# Binder design against signal peptidase I

The target was signal peptidase I from Actinomycetes.

Target sequence: MSINPALGKFKPKTQAAILVGLRVGVRIARRFLSRYGTVAVSGASMAPTLNDGDWVVVKWKPRRKKLEVGNIVVIEKDDQPGIQYIKRITKIEKKRFWVEGDNTEPSIDSRSWGFLTRKEIIGKYLFRYWKSKKF

Starting minibinder: DEDEDEDDKALEEMAKKAKERYKDNPLVQAVMEALDKKFRKAAKKFRKKHGLDDSSQAYVISSRFEQRFFLLQGIFYIIDLAAEEDEEEEEQ

All structures were computed rather than measured, as was every verdict on whether a change strengthened, weakened or maintained binding.

## The helices and their neighbors

The first mutant of the starting design, which served as the template, was D7→N/S55→N. Binder D7 had formed a salt bridge with target R31, and binder S55 had grazed target A44. The pair was computed to be neutral. N7 gave up the bridge and only brushed target Y36, while N55 made a backbone hydrogen bond with A44. Either the bridge was worth little or gains elsewhere offset it. The template was unchanged.

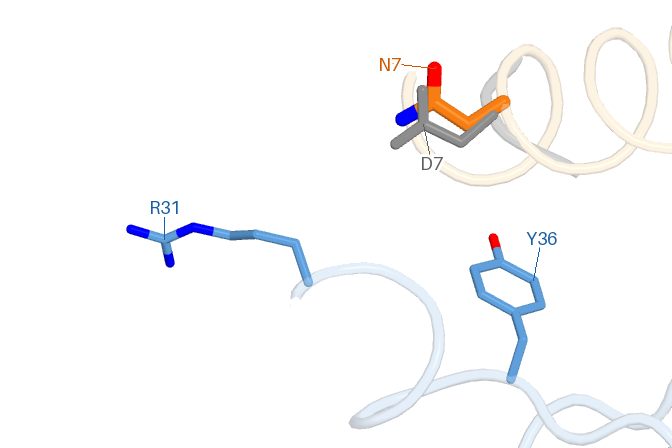
D7→N near target R31 and Y36, with the old side chain in gray, the new one in orange and target residues in blue. In every panel, a dashed line is a polar contact in that particular model; only those that persist from model to model count as bonds in the text.

In A43→V/F65→H, binder A43 had lain just within reach of target S42, and F65, in the third helix, had rested against target W55. This mutant was computed to be unfavorable. V43 remained marginal, and H65 had no lasting contact. Exchanging a hydrophobic ring for a smaller, polar one probably cost useful packing against the tryptophan.

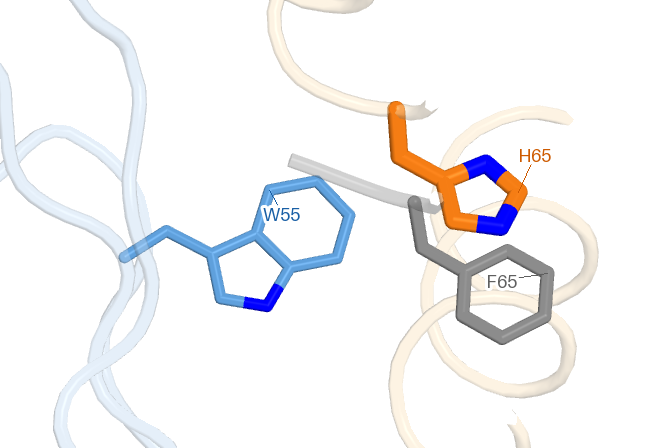
F65→H and target W55.

Next came K19→E/F39→H. Binder K19 had skimmed target Y129, while F39 had covered target A40, V41, S42, G53 and W55. The computed effect was neutral, and the template stayed. E19 lost contact and H39 kept only A40 and W55, but binder V28 and E66 reached target W130 and V39, respectively, perhaps in compensation.

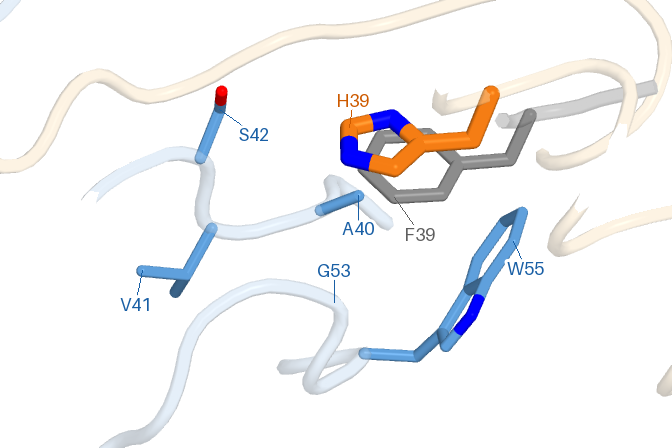
F39→H with target A40, V41, S42, G53 and W55.

L11→H/F65→S altered binder L11, which had leaned on target Y36 and F127, along with the phenylalanine beside target W55. The combination was computed to be unfavorable. H11 touched target F32 and Y36 but left F127, and S65 held nothing. Both polar replacements at position 65 had thus lost W55, suggesting a need for hydrophobic surface there, although neither was tested alone.

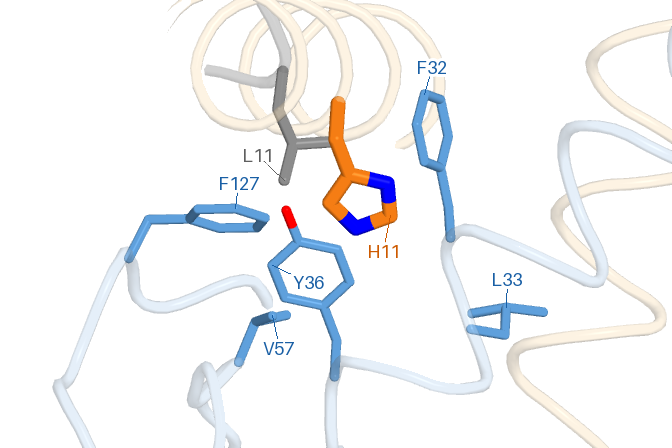
L11→H among target F32, L33, Y36, V57 and F127.

D36→V/Y59→F involved the binder's short strand. There Y59 had paired its backbone with target S42 and lain against target I83 and Y85; binder D36 had been at the fringe of target G53 and W55. The calculation found the pair unfavorable. F59 retained the tyrosine's contacts and V36 merely lost a faint one, so the contacts did not explain the result.

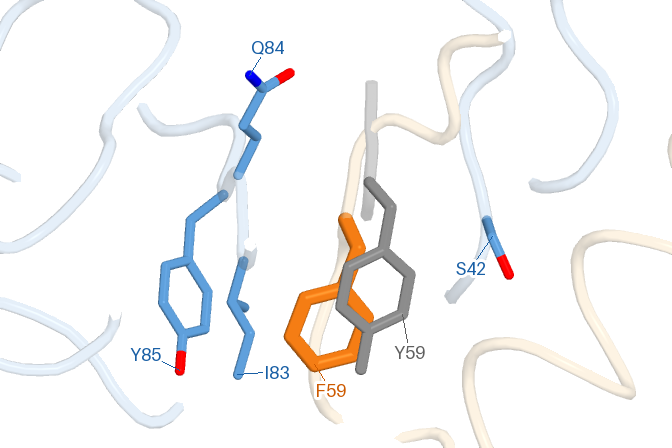
Y59→F with target S42, I83, Q84 and Y85.

D86→K/E89→R reversed charges near the binder's C-terminus. D86 had glanced off target F10 and T14, and E89 had formed a salt bridge with target K11. The reversal was computed to be neutral and was not retained. Neither new residue held a contact. Salt bridges at exposed, mobile ends often contribute little, which may have been the case here.

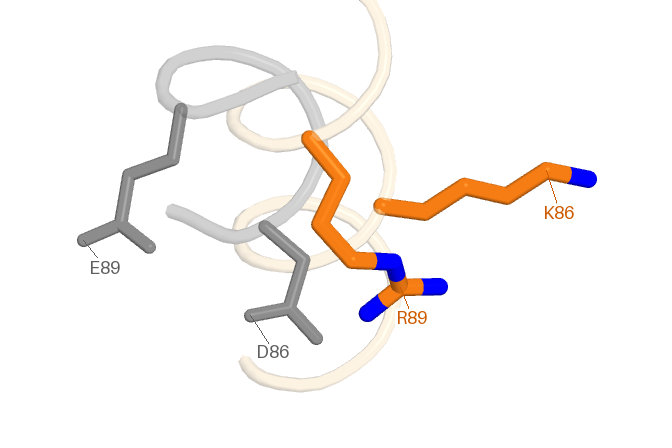
D86→K/E89→R, with the old binder overlaid on the new pose and no target residue near enough to draw.

In L11→A/Y77→K, the binder leucine had touched target Y36 and F127, whereas Y77 had had no consistent partner. An unfavorable effect was computed. A11 kept only F127, and K77 met target G21. Histidine and alanine at position 11 had each surrendered one of leucine's aromatic partners, so its size and hydrophobicity plausibly suited that patch, though the accompanying replacements could also have mattered.

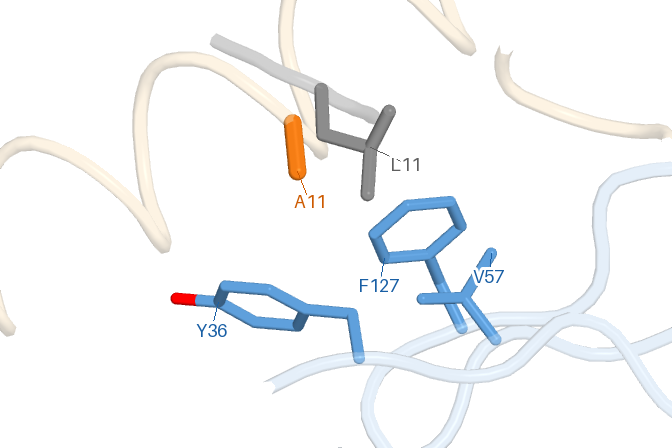
L11→A with target Y36, V57 and F127.

## The strand and the flanking helices

The mutant A58→S/I78→F changed both the strand and the third helix. Binder A58 had touched target S45 and M46, with backbone hydrogen bonds to S45 and I86, and I78 had lain against target G21 and L22. It was computed to be favorable and became the template. S58 kept those bonds and added others to the target backbone from G43 to M46 and to the S45 side chain. F78 spread over V24, G25 and I28 of the target helix. A small hydroxyl can satisfy a loop's backbone groups, and a flat ring can cover the space beside a glycine, so either could have helped.

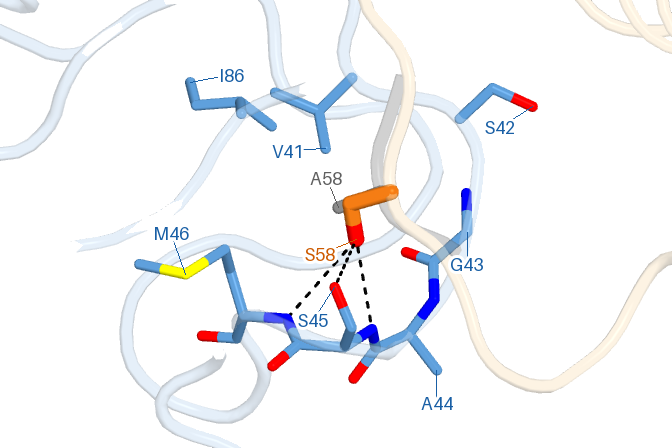
A58→S with target V41 through M46 and I86.

D7→N/V60→T again removed the binder's bridge to target R31. It also replaced V60, which had nestled among target V39, V74, Q84 and I86 and paired with the Q84 backbone. This mutant was computed to be unfavorable. N7 only grazed target Y36, while T60 kept most of valine's neighbors and added a hydrogen bond to Q84. Since D7→N had appeared in a neutral mutant, suspicion fell on placing a hydroxyl in a largely hydrophobic pocket.

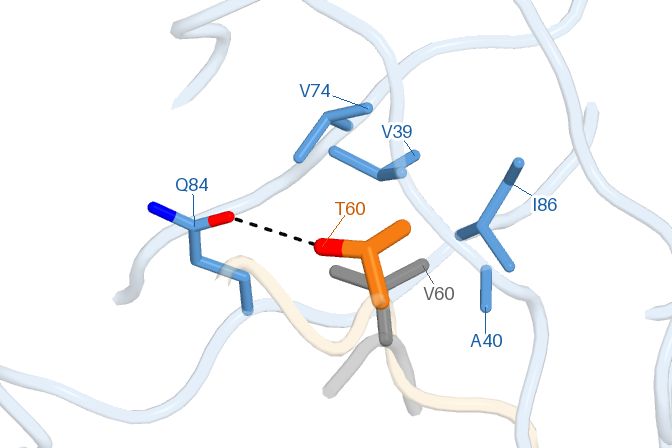
V60→T with target V39, A40, V74, Q84 and I86.

Both replacements in Q29→E/F46→Y lay in the binder's second helix, where Q29 had hydrogen-bonded to target K133 and F46 had rested on target I83. The computed outcome was strongly unfavorable. E29 made no persistent contact, despite a charge complementary to lysine, and Y46 left I83 and scarcely reached target G82. The added hydroxyl may have been hard to accommodate, but the two losses could not be separated.

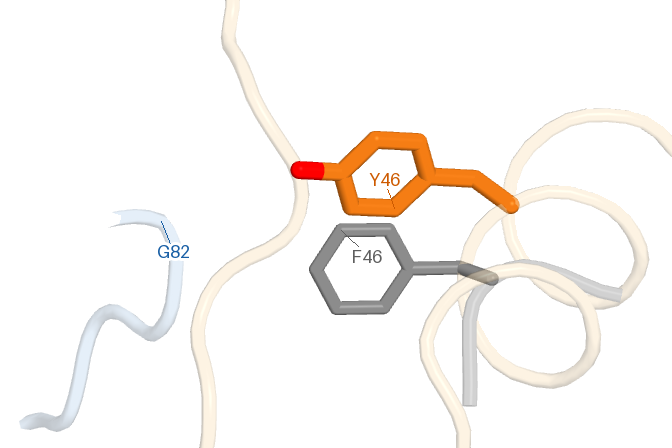
F46→Y near target G82, with the old binder overlaid on the new pose.

In S62→R/E66→A, binder S62 had only brushed target T38 and V39, while E66 had hydrogen-bonded to T38 and touched target W55. Together they were computed to be favorable, giving a new template. R62 extended across target V39 and W60 and hydrogen-bonded to Q84. A66 kept W55 without the T38 bond, and binder Q67 gained contacts with target Y36 and G37. Greater reach at position 62, removal of a charge beside the tryptophan, or both could have accounted for the gain.

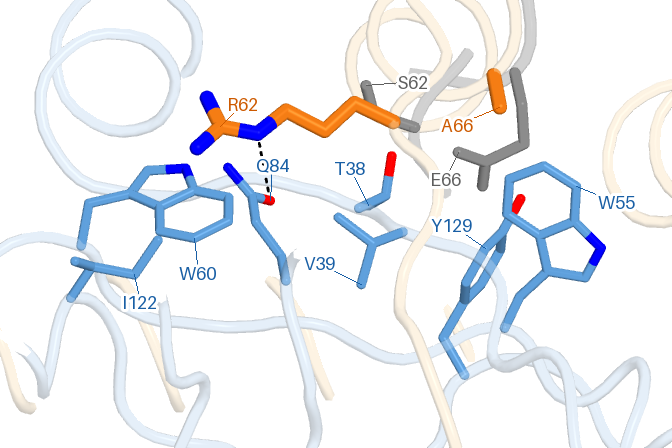
S62→R/E66→A with target T38, V39, W55, W60, Q84, I122 and Y129.

## The strand pocket and the turn into the third helix

V60→W/Q67→S replaced the binder valine enclosed by target V39, V74, Q84 and I86, and a glutamine that had touched target L33 and G37 and hydrogen-bonded to Y36 and T38. The pair was computed to be unfavorable. The new tryptophan reached further, to target V41, V56, V58 and Y125, but S67 kept only a bond to the T38 backbone, and binder D54 and S56 lost their backbone bonds to the target. The large ring may have displaced the loop before the strand; more contact need not mean a better fit.

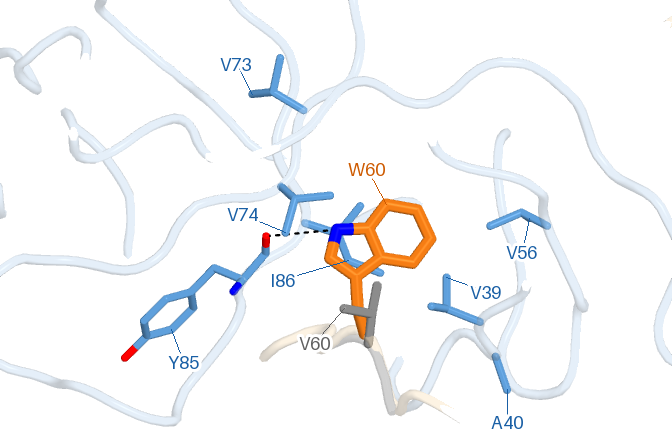
Binder V60→W with target V39, A40, V56, V73, V74, Y85 and I86.

Q29→N/V60→R returned to the same pocket valine and shortened binder Q29, which had touched target W130 and bonded to K133. It was computed to be unfavorable. N29 hardly reached W130. R60 hydrogen-bonded to target Q84 and touched V39 and W60, but abandoned V74 and I86. With polar, bulky and charged replacements all faring poorly, the pocket appeared to prefer a compact hydrophobic residue.

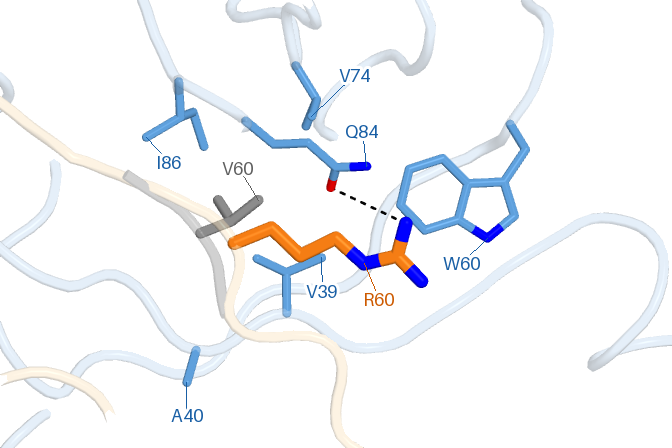
V60→R with target V39, A40, W60, V74, Q84 and I86.

For S56→I/R62→Q, binder S56 had lain against target I108 and paired with its backbone, and R62 had contacted target V39, W60 and Q84. The computed change was neutral, leaving the template in place. Both new residues reproduced these contacts. Position 62 apparently needed no positive charge, since a neutral side chain with reach and hydrogen-bonding ability served similarly.

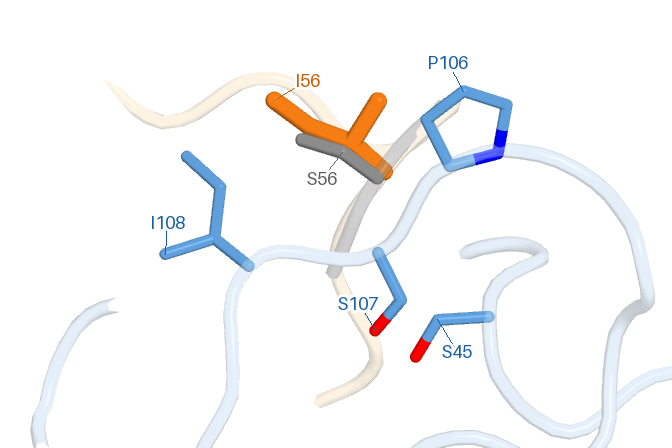
S56→I with target S45, P106, S107 and I108.

S58→T/Y59→K altered adjacent strand residues. Binder S58 had hydrogen-bonded into the target loop from G43 to M46, and Y59 had touched target S42 and Y85. This combination was computed to be unfavorable. T58 retained a similar network with additional packing, and binder K59 kept the S42 backbone pairing and lay against target I83 and Y85. However, binder Q57 and Q67 lost bonds to the target backbone. Crowding by threonine's methyl group or loss of the tyrosine ring could have shifted the strand.

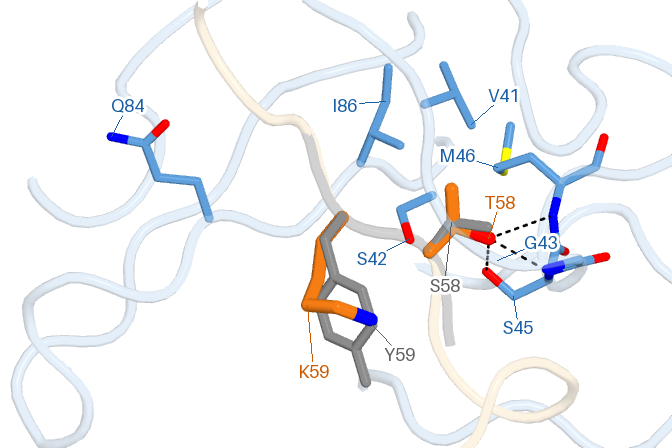
S58→T/Y59→K with target V41 through M46, Q84 and I86.

In Q67→I/A83→G, binder Q67 had bonded to the backbone of target Y36 and T38, while A83 had been marginal to target I18. The mutant was computed to be unfavorable. I67 touched target L33, G37 and T38 without hydrogen-bonding, and G83 skimmed target F10. Serine had been too short to reproduce glutamine's network and isoleucine lacked the polar groups, suggesting that both length and polarity mattered. Glycine may also have loosened the helix.

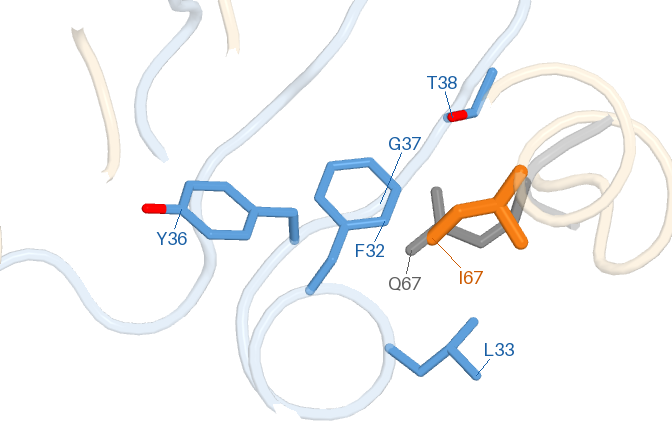
Q67→I with target F32, L33, Y36, G37 and T38.

## The strand's ends and the first helix

Q57→D/R62→H changed both ends of the strand. Binder Q57 had paired with the target A44 backbone and touched Y85 and I108; R62 had contacted target V39, W60 and Q84. Computed to be favorable, this mutant became the template. D57 formed a salt bridge with target K87 and hydrogen bonds to S45 and the I108 backbone, while H62 preserved arginine's contacts and lay against Q84. A short carboxylate beside a lysine offered the clearer explanation, although histidine may have contributed.

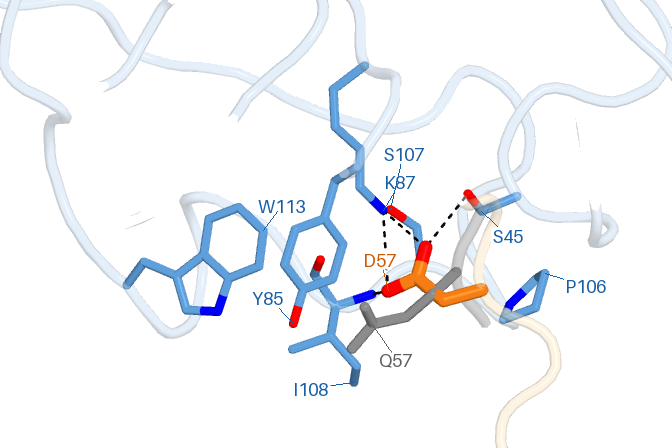
Q57→D with target S45, Y85, K87, P106, S107, I108 and W113.

K16→D/S58→A replaced a binder lysine that had rested on target F127 and the serine bonded into the target's G43–M46 loop. The result was computed to be unfavorable. D16 lost contact. A58 touched target M46 and kept its backbone bonds to S45 and I86, but the hydroxyl's network was gone. This supported a role for serine, with the caveat that binder E12 also lost its hold on target Y36.

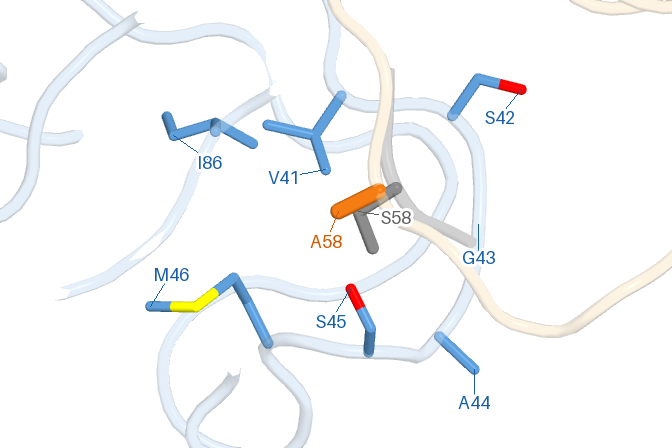
S58→A with target V41 through M46 and I86.

In D5→K/F69→L, binder D5 had formed salt bridges with target R63 and K66, and F69 had just reached target Y129. The pair was computed to be unfavorable. Neither new residue kept a contact, and binder E12 lost target Y36 and K59, although binder E4 gained bridges to target K59 and R63. A lysine facing this basic patch was probably repelled, unsettling the first helix.

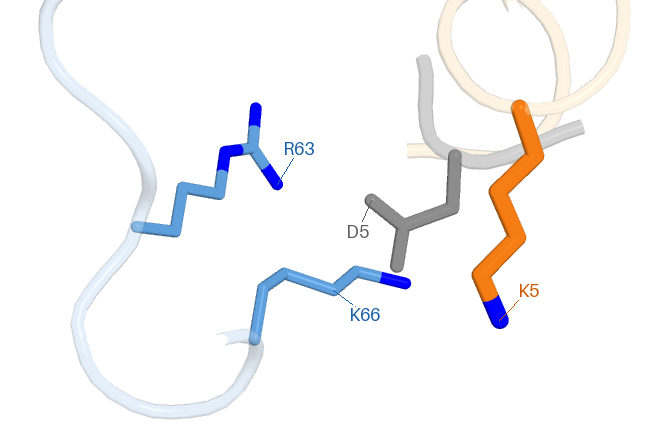
D5→K with target R63 and K66.

## What the target wants

The best design carried Q57→D/A58→S/S62→H/E66→A/I78→F. It was computed to be much more favorable than the start, with a confidently predicted interface.

Final sequence: DEDEDEDDKALEEMAKKAKERYKDNPLVQAVMEALDKKFRKAAKKFRKKHGLDDSSDSYVIHSRFAQRFFLLQGIFYFIDLAAEEDEEEEEQ

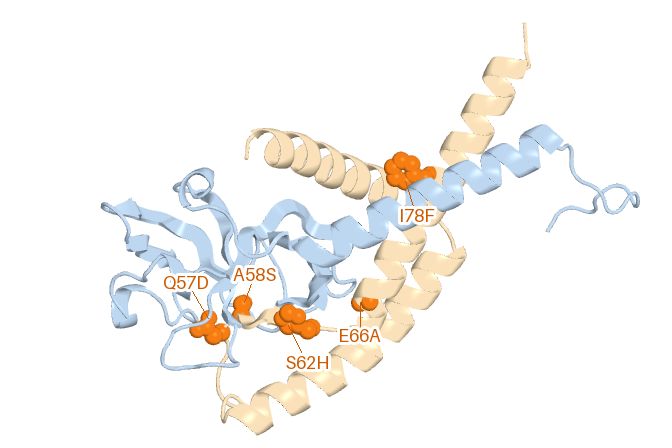
The final complex, with the target in pale blue, the binder in pale orange and side chains differing from the start as orange spheres.

Because replacements came in pairs, individual preferences remained inferences. The predictions favored a binder strand paired with the backbone of target A40, S42, Q84 and I86. Along it, they favored aspartate at 57 beside target K87, serine at 58 for the G43–M46 loop, tyrosine at 59, and compact, hydrophobic valine at 60. At 62, histidine, arginine and glutamine could all reach target V39, W60 and Q84.

On the binder's helices, the predictions favored glutamine at 67 for the target Y36–T38 backbone, and hydrophobic residues at 11, 46 and 65. The favored design also had alanine at 66 beside target W55, phenylalanine at 78 over the target helix, and acidic first-helix residues, including D5, facing basic target side chains.

Mutants were predicted to suffer when they put bulk or polarity at 60, removed the hydroxyl at 58 or enlarged that residue, replaced Q67, or made position 5 positive. Q29→E/F46→Y was the pair most clearly to avoid, whereas charge at the binder's C-terminus appeared to matter little.